Target, a DUF2283 domain-containing protein from a Chloroflexota bacterium: MMLIEYDPEADALYIRLTKDESGHGEVSHTRELDEQRRVDIGEADEVIGVEILWASQGFTLAGLPQRREIGEALNSLGTFASVS

Starting binder, an antibody Fv: VH: EVQLQESGAELMKPGASVKISCKATGYTFTADDIEWIKQRPGHSLEWIGEIDPKDGKAYYNEKVKGKVTFTADASSNTAYMQLSSLTSEDSAVYYCARESAYGIYWGQGTTLTVSS VL: DIELTQSPATLSVTPGDSVSLSCRASQSVLNQLHWYQQKSHESPRLLIKYAKTLASGIPSRFSGSGSGTDFTLSINSVETEDFGVYFCQQDLVSPYTFGGGTKLDIK

Backbone model:
Amino acid sequence: MMLIEYDPEADALYIRLTKDESGHGEVSHTRELDEQRRVDIGEADEVIGVEILWASQGFTLAGLPQRREIGEALNSLGTFASVS
Amino acid sequence: EVQLQESGAELMKPGASVKISCKATGYTFTADDIEWIKQRPGHSLEWIGEIDPKDGKAYYNEKVKGKVTFTADASSNTAYMQLSSLTSEDSAVYYCARESAYGIYWGQGTTLTVSS
Amino acid sequence: DIELTQSPATLSVTPGDSVSLSCRASQSVLNQLHWYQQKSHESPRLLIKYAKTLASGIPSRFSGSGSGTDFTLSINSVETEDFGVYFCQQDLVSPYTFGGGTKLDIK
């Protein structure tokens, strides 16, 4: 299950793609997809998570790793707090 | 500058197969997914599915399972949609579209008429 | 599948009128809702992306509002080139879906 967090002060959405419940998946480096979207990469070249800046103003899922799974997760979890 | 040029109109008989092409220019063909959308006369738009031209992975609307096949040819910057076992329900305009982070760009549409 | 219900089905107006078109989603699509204009025998044209953001080259008389399940496209002072059909579309969850459309007719 993906962990989805929204920081209202930063207007940033974070989507954790790892299934490690310990939360110890460590970010090795970050790849910038564009000015709004960043992908955190682990040491084994695995995707750790995706950060979306100023998320309340709209964002695309196009080109995100696991785009379809992210969409399903946002849809499934949209009832518990919304992205705002 | 970005252009998606679709193949010309098709008149087909029931039971036949057809392959519609979508040639891309003005951007890196493998950078963005190609979407396919159907519009029957008097009906709304219906998403058929998409293909990632980088690896050829295709995702289909469940409603068209077994009806359509997507392919992409990076050497010619062209995506294809094949429809099989045509019926009158397949008569429609078919659009290809490029989905990017900044929006979606549409081809001009291909009219398919299936008539006995 | 997420169903998008547009209303009204048809609006007949005189140039200069201001109008609002509704799109309601059967479940939340967050802000992943887009508006298109389609004129007769043409491809759809993106007007509004992510509920509220005006697409490049689109006149400022177009605006969008809403989030979640209820969305509105507004046209302030309709011009003759605005007549056509308007669709909403969601791309949060596959299959991506379109509304049934609102036809904007000249009175």
């Amino acid at each position: 299950m993906m962990l989805i967090e929204y920081d209202p002060e930063a207007d940033a959405l974070y989507i954790r793609l790892t299934k490690d419940e310990s939360g110890h998946g460590e970010v090795s480096h970050t790849r910038e997809l564009d000015e709004q979207r960043r992908v955190d990469i682990g040491e084994a070249d695995e995707v750790i998570g995706v950060e979306i800046l100023w998320a309340s103003q709209g964002f695309t899922l196009a080109g995100l790793p696991q785009r379809r799974e992210i969409g399903e997760a946002l849809n499934s979890l949209g009832t518990f707090a919304s992205v705002s | 500058e970005v252009q998606l040029q679709e193949s010309g109109a098709e008149l087909m008989k029931p039971g036949a197969s057809v392959k519609i092409s979508c040639k891309a220019t003005g951007y890196t063909f493998t950078a963005d997914d190609i979407e396919w959308i159907k519009q029957r006369p008097g009906h709304s738009l219906e998403w058929i599915g998409e293909i990632d031209p980088k690896d050829g992975k295709a995702y289909y609307n469940e409603k068209v399972k077994g009806k359509v096949t997507f392919t992409a040819d990076a050497s010619s910057n062209t995506a294809y949609m094949q429809l099989s076992s045509l019926t009158s329900e397949d008569s429609a305009v078919y659009y290809c579209a490029r989905e990017s982070a900044y929006g979606i760009y549409w081809g001009q549409g291909t009219t398919l008429t299936v008539s006995s | 599948d997420i169903e998008l219900t547009q209303s009204p089905a048809t609006l007949s107006v005189t140039p200069g009128d201001s109008v609002s078109l509704s799109c309601r989603a059967s479940q939340s699509v967050l802000n992943q809702l887009h508006w298109y204009q389609q004129k007769s025998h043409e491809s759809p044209r993106l007007l509004i992306k992510y509920a509220k953001t005006l697409a490049s080259g689109i006149p400022s008389r177009f605006s969008g509002s809403g989030s979640g399940t209820d969305f509105t496209l507004s046209i302030n002072s309709v011009e003759t080139e605005d007549f056509g059909v308007y669709f909403c579309q969601q791309d949060l969850v596959s299959p991506y879906t379109f509304g049934g459309g609102t036809k904007l007719d000249i009175k």

The site centered on target residues 55 to 80, including a loop from G58 to G63 and the helical residues R67, R68, G71, L74 and N75. Initially, heavy-chain D33 and E50 formed salt bridges with target R68, and heavy-chain E99 formed one with target R67. The light chain covered target G58 to T60 and the surface around L74. Numbering is sequential along each chain and follows no antibody scheme.

All structures and binding effects here were computed, and none was checked by experiment. Each variant was built on the baseline, the best design up to that point, and compared with it.

Heavy-chain S100D, in CDR-H3, was predicted to stabilize the complex and became the baseline. Like serine, aspartate only grazed target T60 and A62, so any benefit was probably indirect. Heavy-chain Y59 and E99 gained hydrogen bonds to target R68 and T60, respectively, while light-chain N31 lost its bond to the target A55 backbone.

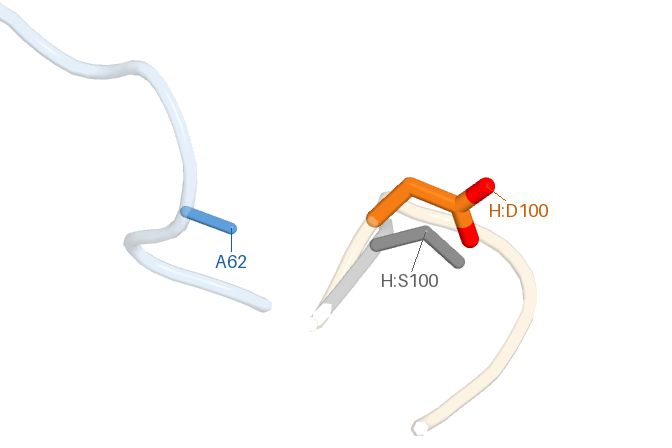
Heavy-chain S100D near target A62, with the old side chain gray, the new one orange and target residues blue. Each close-up shows one of several predicted models, with close polar atoms joined by dashes; the description keeps to bonds found in a majority of the models.

Heavy-chain D55E left predicted stability essentially unchanged and was not kept. Neither acid made steady contact from this CDR-H2 position, so the extra methylene apparently had nothing to engage.

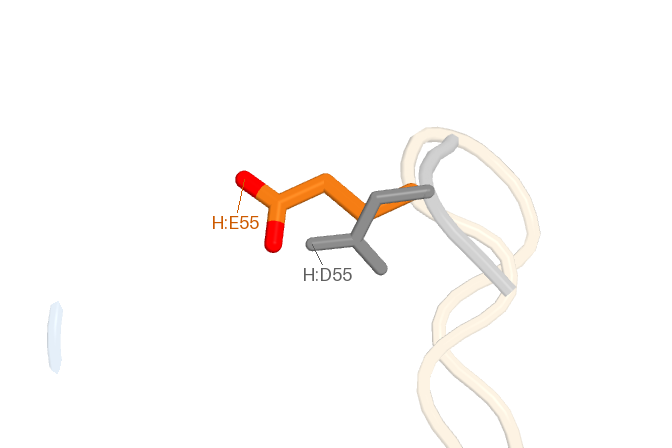
Heavy-chain D55E, with no target residue close enough to draw.

Together, light-chain L92F and S94N were predicted to destabilize the complex severely and were dropped. In CDR-L3, leucine had packed against target G71, L74 and N75, while serine had brushed E72. The variant could not be placed reliably on the target. A rigid ring may have crowded the helix, but neither swap was tried alone.

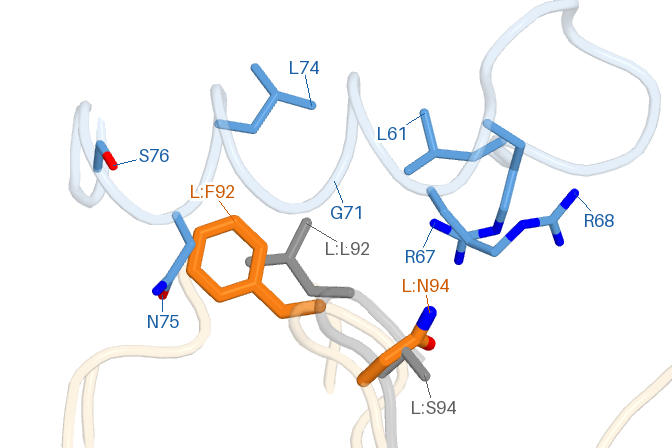
Light-chain L92F and S94N overlaid on the baseline pose, near target R67, G71, L74 and N75.

Heavy-chain K54E made no appreciable difference to predicted stability and was set aside. Neither residue held a target contact, which probably explains why this part of CDR-H2 tolerated a charge reversal.

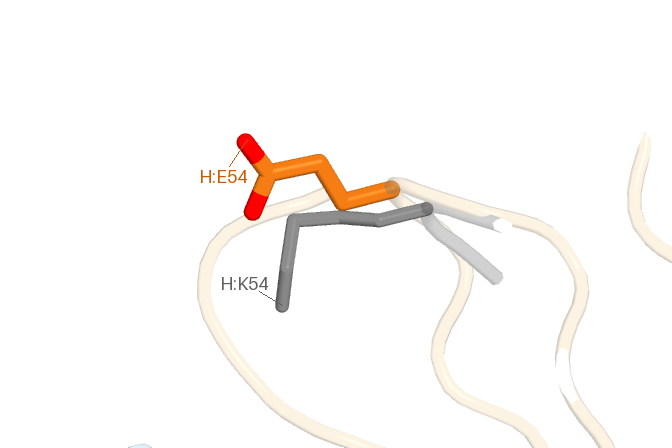
Heavy-chain K54E, with no target residue within drawing range.

Light-chain V93H was predicted to destabilize the complex, so valine stayed. Both side chains packed against target N75. Light-chain L30 gained contact with target F80, but light-chain Q27 lost its hydrogen bond to N75. The compact valine may have fitted the helix surface better than a polar ring.

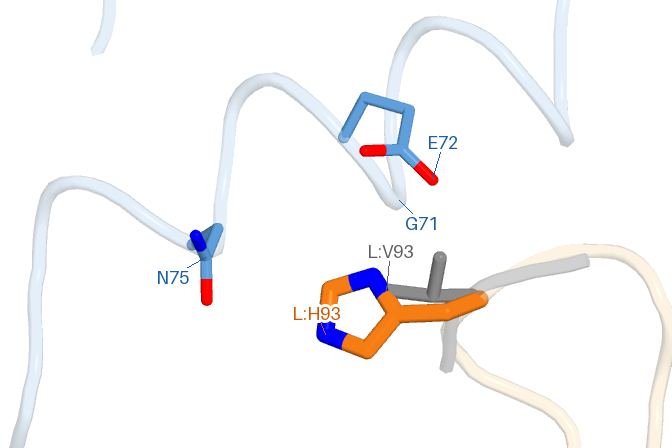
Light-chain V93H beside target G71, E72 and N75.

With heavy-chain E99A, predicted stability held level and the baseline stood. Glutamate had hydrogen-bonded to target T60 and packed against A62, whereas alanine merely skimmed A62. Those CDR-H3 contacts evidently added little net benefit.

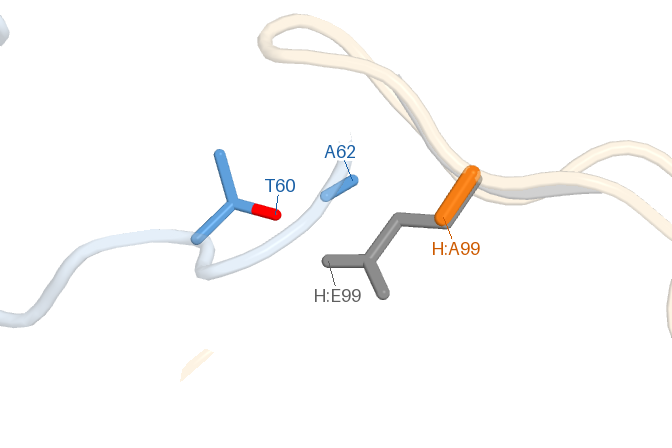
Heavy-chain E99A near target T60 and A62.

Light-chain N31D, in CDR-L1, was predicted to destabilize the complex and was discarded. Asparagine had hydrogen-bonded to the target S56 backbone, while aspartate only rested against G58. Light-chain Q27 also lost its bond to target N75. An amide can donate a hydrogen bond to a backbone carbonyl and a carboxylate cannot, a plausible reason for the result.

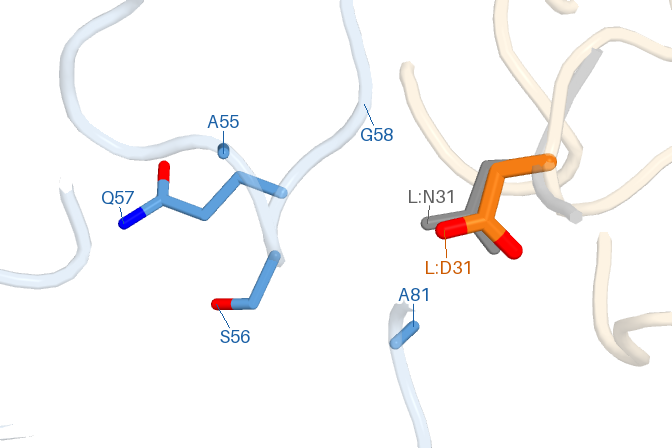
Light-chain N31D beside target A55, S56, Q57 and G58.

Heavy-chain A101W was neutral for predicted stability and was not retained. Alanine had hardly reached the target, while tryptophan packed against its D34, Q36 and T60. Gains and losses elsewhere may have canceled this out: light-chain S28 and Q32 added contacts, but light-chain Q27, Y50 and Y96 lost hydrogen bonds.

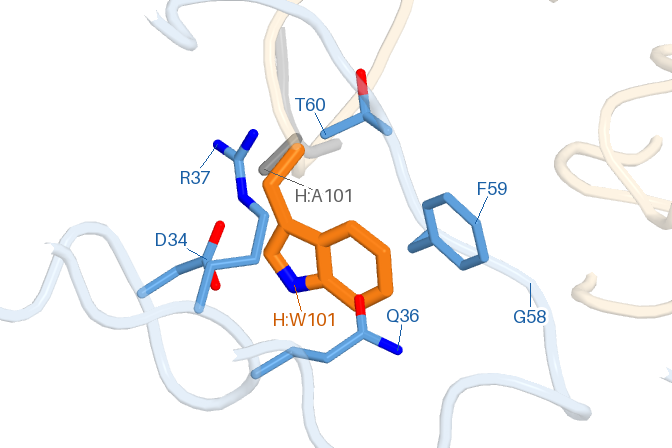
Heavy-chain A101W near target D34, Q36, R37 and T60.

Predicted stability also stayed about the same with light-chain L30F, so leucine remained. Phenylalanine kept the contacts with target L74, G78 and T79 and added L77 and F80. Light-chain S28 gained contacts too, while light-chain Y50 lost its bond to the target T60 backbone. This largely nonpolar patch seemed to accept either hydrophobic side chain.

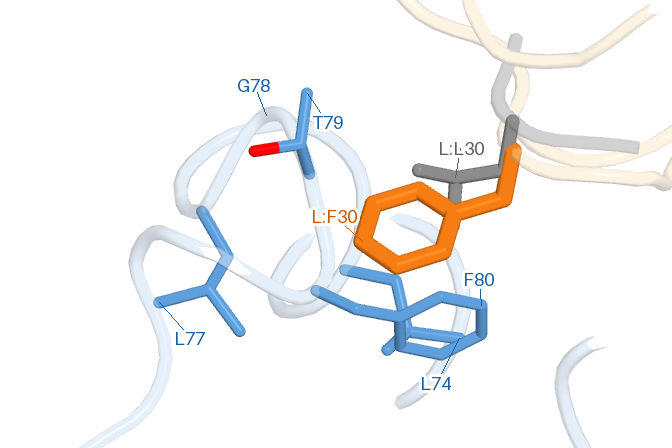
Light-chain L30F against target L74, L77, G78, T79 and F80.

Light-chain D91S was predicted to stabilize the complex and became the new baseline. Both residues hydrogen-bonded to target R67 through their own backbone, and aspartate had formed no salt bridge, so serine may have relieved the cost of an unpaired charge. Light-chain S28, L30 and N31 gained contacts with target N75, F80 and A55, respectively, although light-chain Y50 lost its bond to the target T60 backbone.

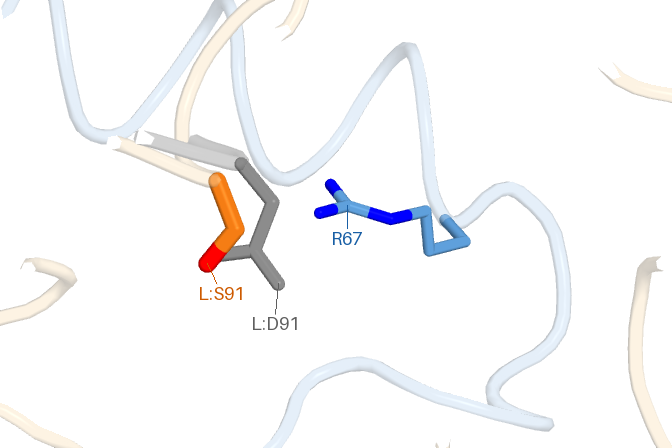
Light-chain D91S beside target R67.

For light-chain Q32E, the prediction was strong destabilization, and glutamine was kept. The hydrogen bond to the target F59 backbone survived, but packing against F59 disappeared, as did the bond from light-chain N31 to target A55. A new salt bridge between heavy-chain E35 and target R67 did not compensate. Burying a charge against this uncharged loop was a likely cause.

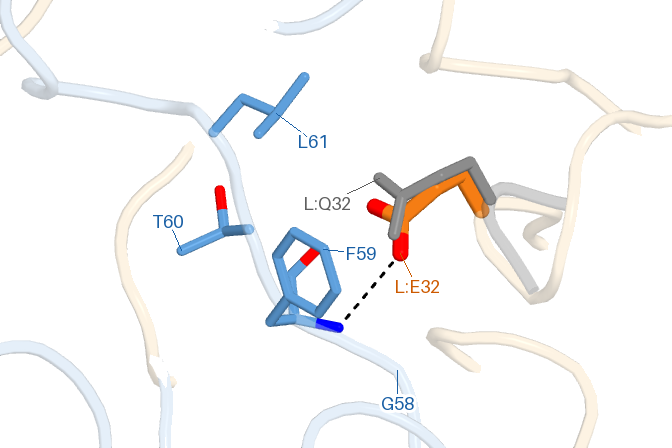
Light-chain Q32E beside target G58, F59, T60 and L61.

Light-chain Y50I, in CDR-L2, had little effect on predicted stability and was not adopted. Isoleucine preserved tyrosine's packing against target G58, F59 and T60 but gave up its hydrogen bond to T60, which light-chain K49 now bonded instead. Several hydrogen bonds elsewhere also vanished. An aromatic ring did not appear essential here.

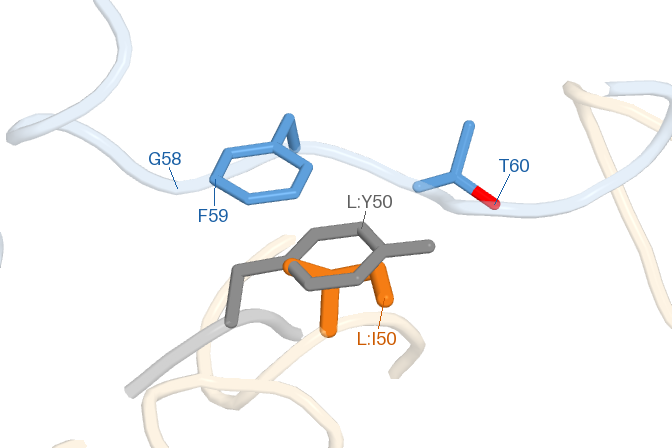
Light-chain Y50I against target G58, F59 and T60.

At the same position, light-chain Y50M was predicted to destabilize the complex and was dropped. Methionine packed against target F59 and T60 but lost G58 and the T60 hydrogen bond. Light-chain S28, L30 and N31 lost contacts as well. A flexible side chain may have covered this loop less well than a ring or a branched one.

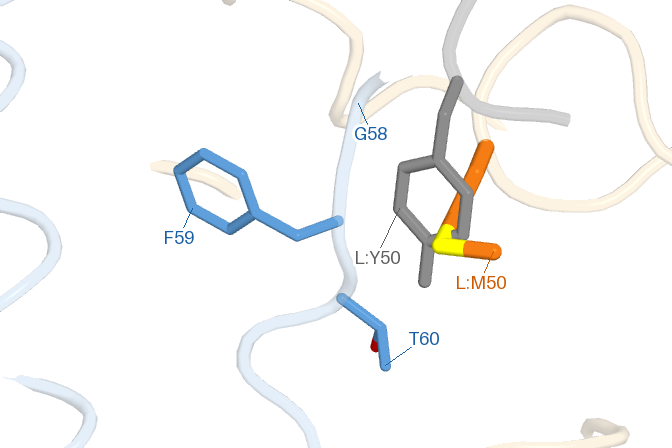
Light-chain Y50M near target G58, F59 and T60.

Swapping in light-chain Y96I left predicted stability much as it was, and tyrosine stayed. The ring had packed against target R67, whereas isoleucine made no lasting contact. R67 lost its bond to the light-chain S91 backbone but formed salt bridges with heavy-chain D33 and E50, suggesting a roughly even trade of partners.

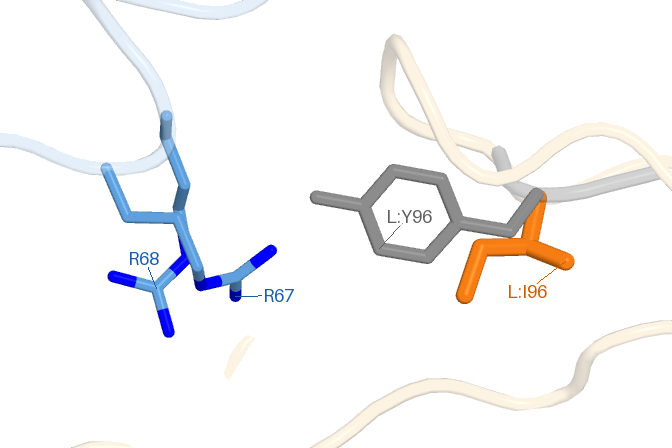
Light-chain Y96I near target R67 and R68.

Light-chain S28P was predicted neither to stabilize nor to destabilize the complex, and was not carried forward. Proline kept the backbone hydrogen bond to target N75 and the packing against G78. Only serine's bond to the G78 backbone was lost, and it seemed dispensable.

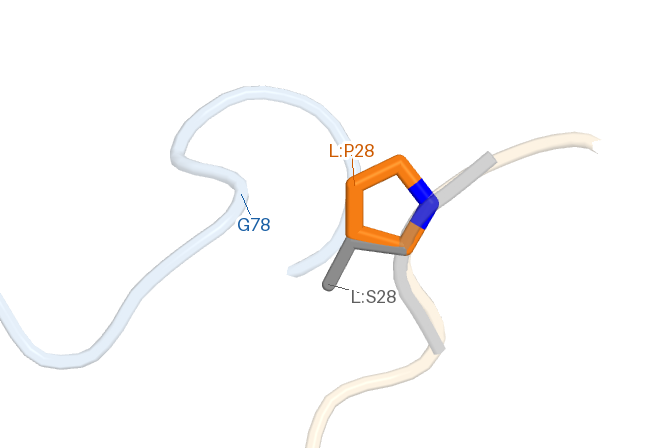
Light-chain S28P beside target G78.

Heavy-chain D32S combined with light-chain Y50F was predicted to stabilize the complex, and both entered the baseline. In CDR-H1, serine grazed target A62 and G63 just as aspartate had. Phenylalanine still covered target G58, F59 and T60, without tyrosine's hydrogen bond. Light-chain N31 and Q32 each lost a contact, so the contacts did not explain the gain. Shedding polar groups may have made burial easier, but neither swap was isolated.

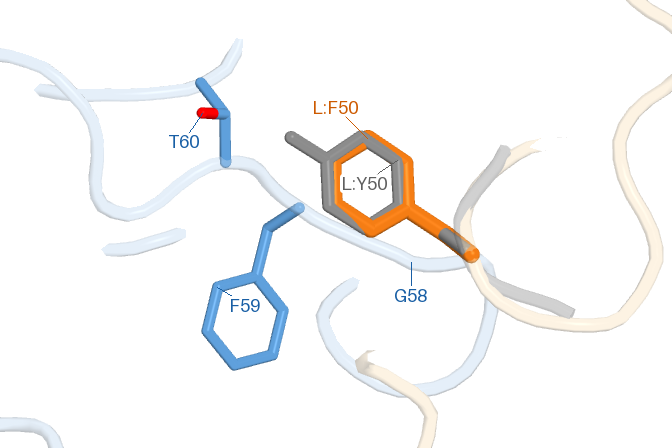
Light-chain Y50F against target G58, F59 and T60.

Light-chain F50I together with S91W was predicted to destabilize the complex, and the pair was discarded. Isoleucine lost contact with target G58, while tryptophan kept the backbone bond to target R67 and added packing against it. Heavy-chain E99 shifted from target T60 to a salt bridge with R67. Since isoleucine had been tolerated in place of tyrosine, tryptophan's bulk was a reasonable suspect, though losing phenylalanine could also have mattered.

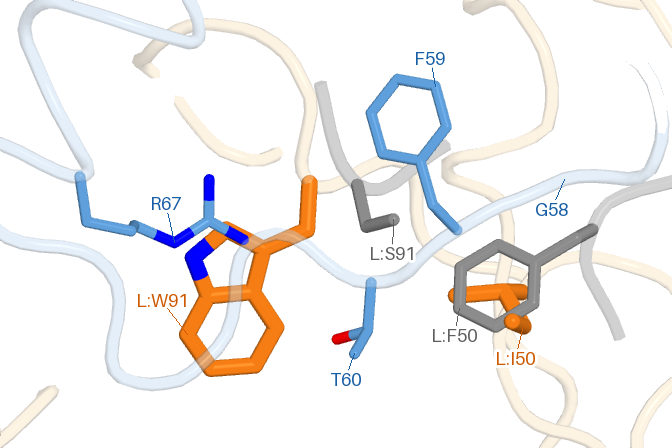
Light-chain F50I and S91W near target G58, F59, T60 and R67.

Heavy-chain Y59H barely altered predicted stability and was not kept. Histidine lost tyrosine's hydrogen bond to target R68 but still packed against it, suggesting that either ring could serve.

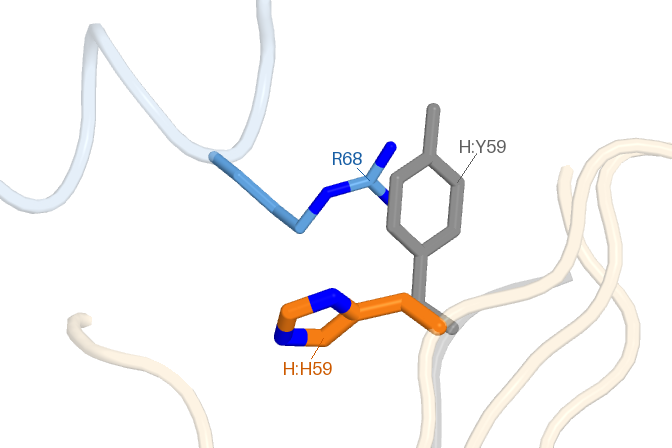
Heavy-chain Y59H beside target R68.

The best design carried heavy-chain D32S and S100D with light-chain Y50F and D91S. It had a confidently modeled interface and was predicted to form a far more stable complex than the starting Fv.

Final sequence: VH: EVQLQESGAELMKPGASVKISCKATGYTFTASDIEWIKQRPGHSLEWIGEIDPKDGKAYYNEKVKGKVTFTADASSNTAYMQLSSLTSEDSAVYYCAREDAYGIYWGQGTTLTVSS VL: DIELTQSPATLSVTPGDSVSLSCRASQSVLNQLHWYQQKSHESPRLLIKFAKTLASGIPSRFSGSGSGTDFTLSINSVETEDFGVYFCQQSLVSPYTFGGGTKLDIK

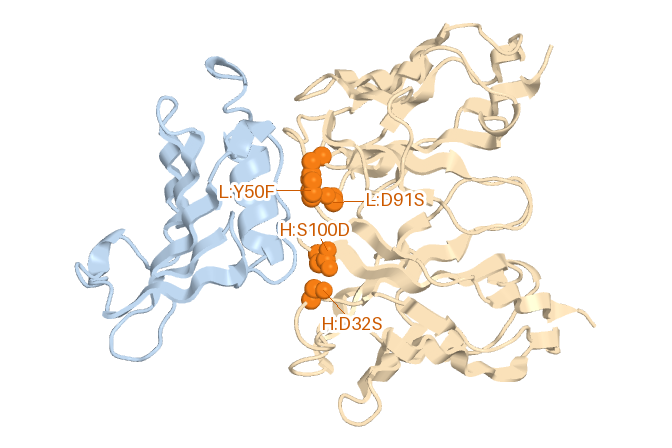
The final complex, with the target pale blue, the binder pale orange and the changed side chains as orange spheres.

Overall, the predictions favored an uncharged light-chain surface against the target's A55 to T60 stretch. That meant neutral amides at light-chain 31 and 32 to hydrogen-bond with the target backbone, and a hydrophobic side chain at light-chain 50 covering target G58, F59 and T60, with phenylalanine in the best design. Around target L74 and N75, they favored keeping light-chain L92 and V93, with leucine or phenylalanine at light-chain 30.

Target R67 was best met by a small, neutral residue at light-chain 91, bonding through its backbone. Target R68 paired with heavy-chain D33 and E50, which were never varied, and with a ring at heavy-chain 59. Aspartate was favored at heavy-chain 100 despite little direct contact.

The predictions argued against acids at light-chain 31, 32 and 91, methionine at light-chain 50, histidine at light-chain 93, and the light-chain pairs L92F with S94N and F50I with S91W. Enlarging a side chain to add contacts brought no predicted gain.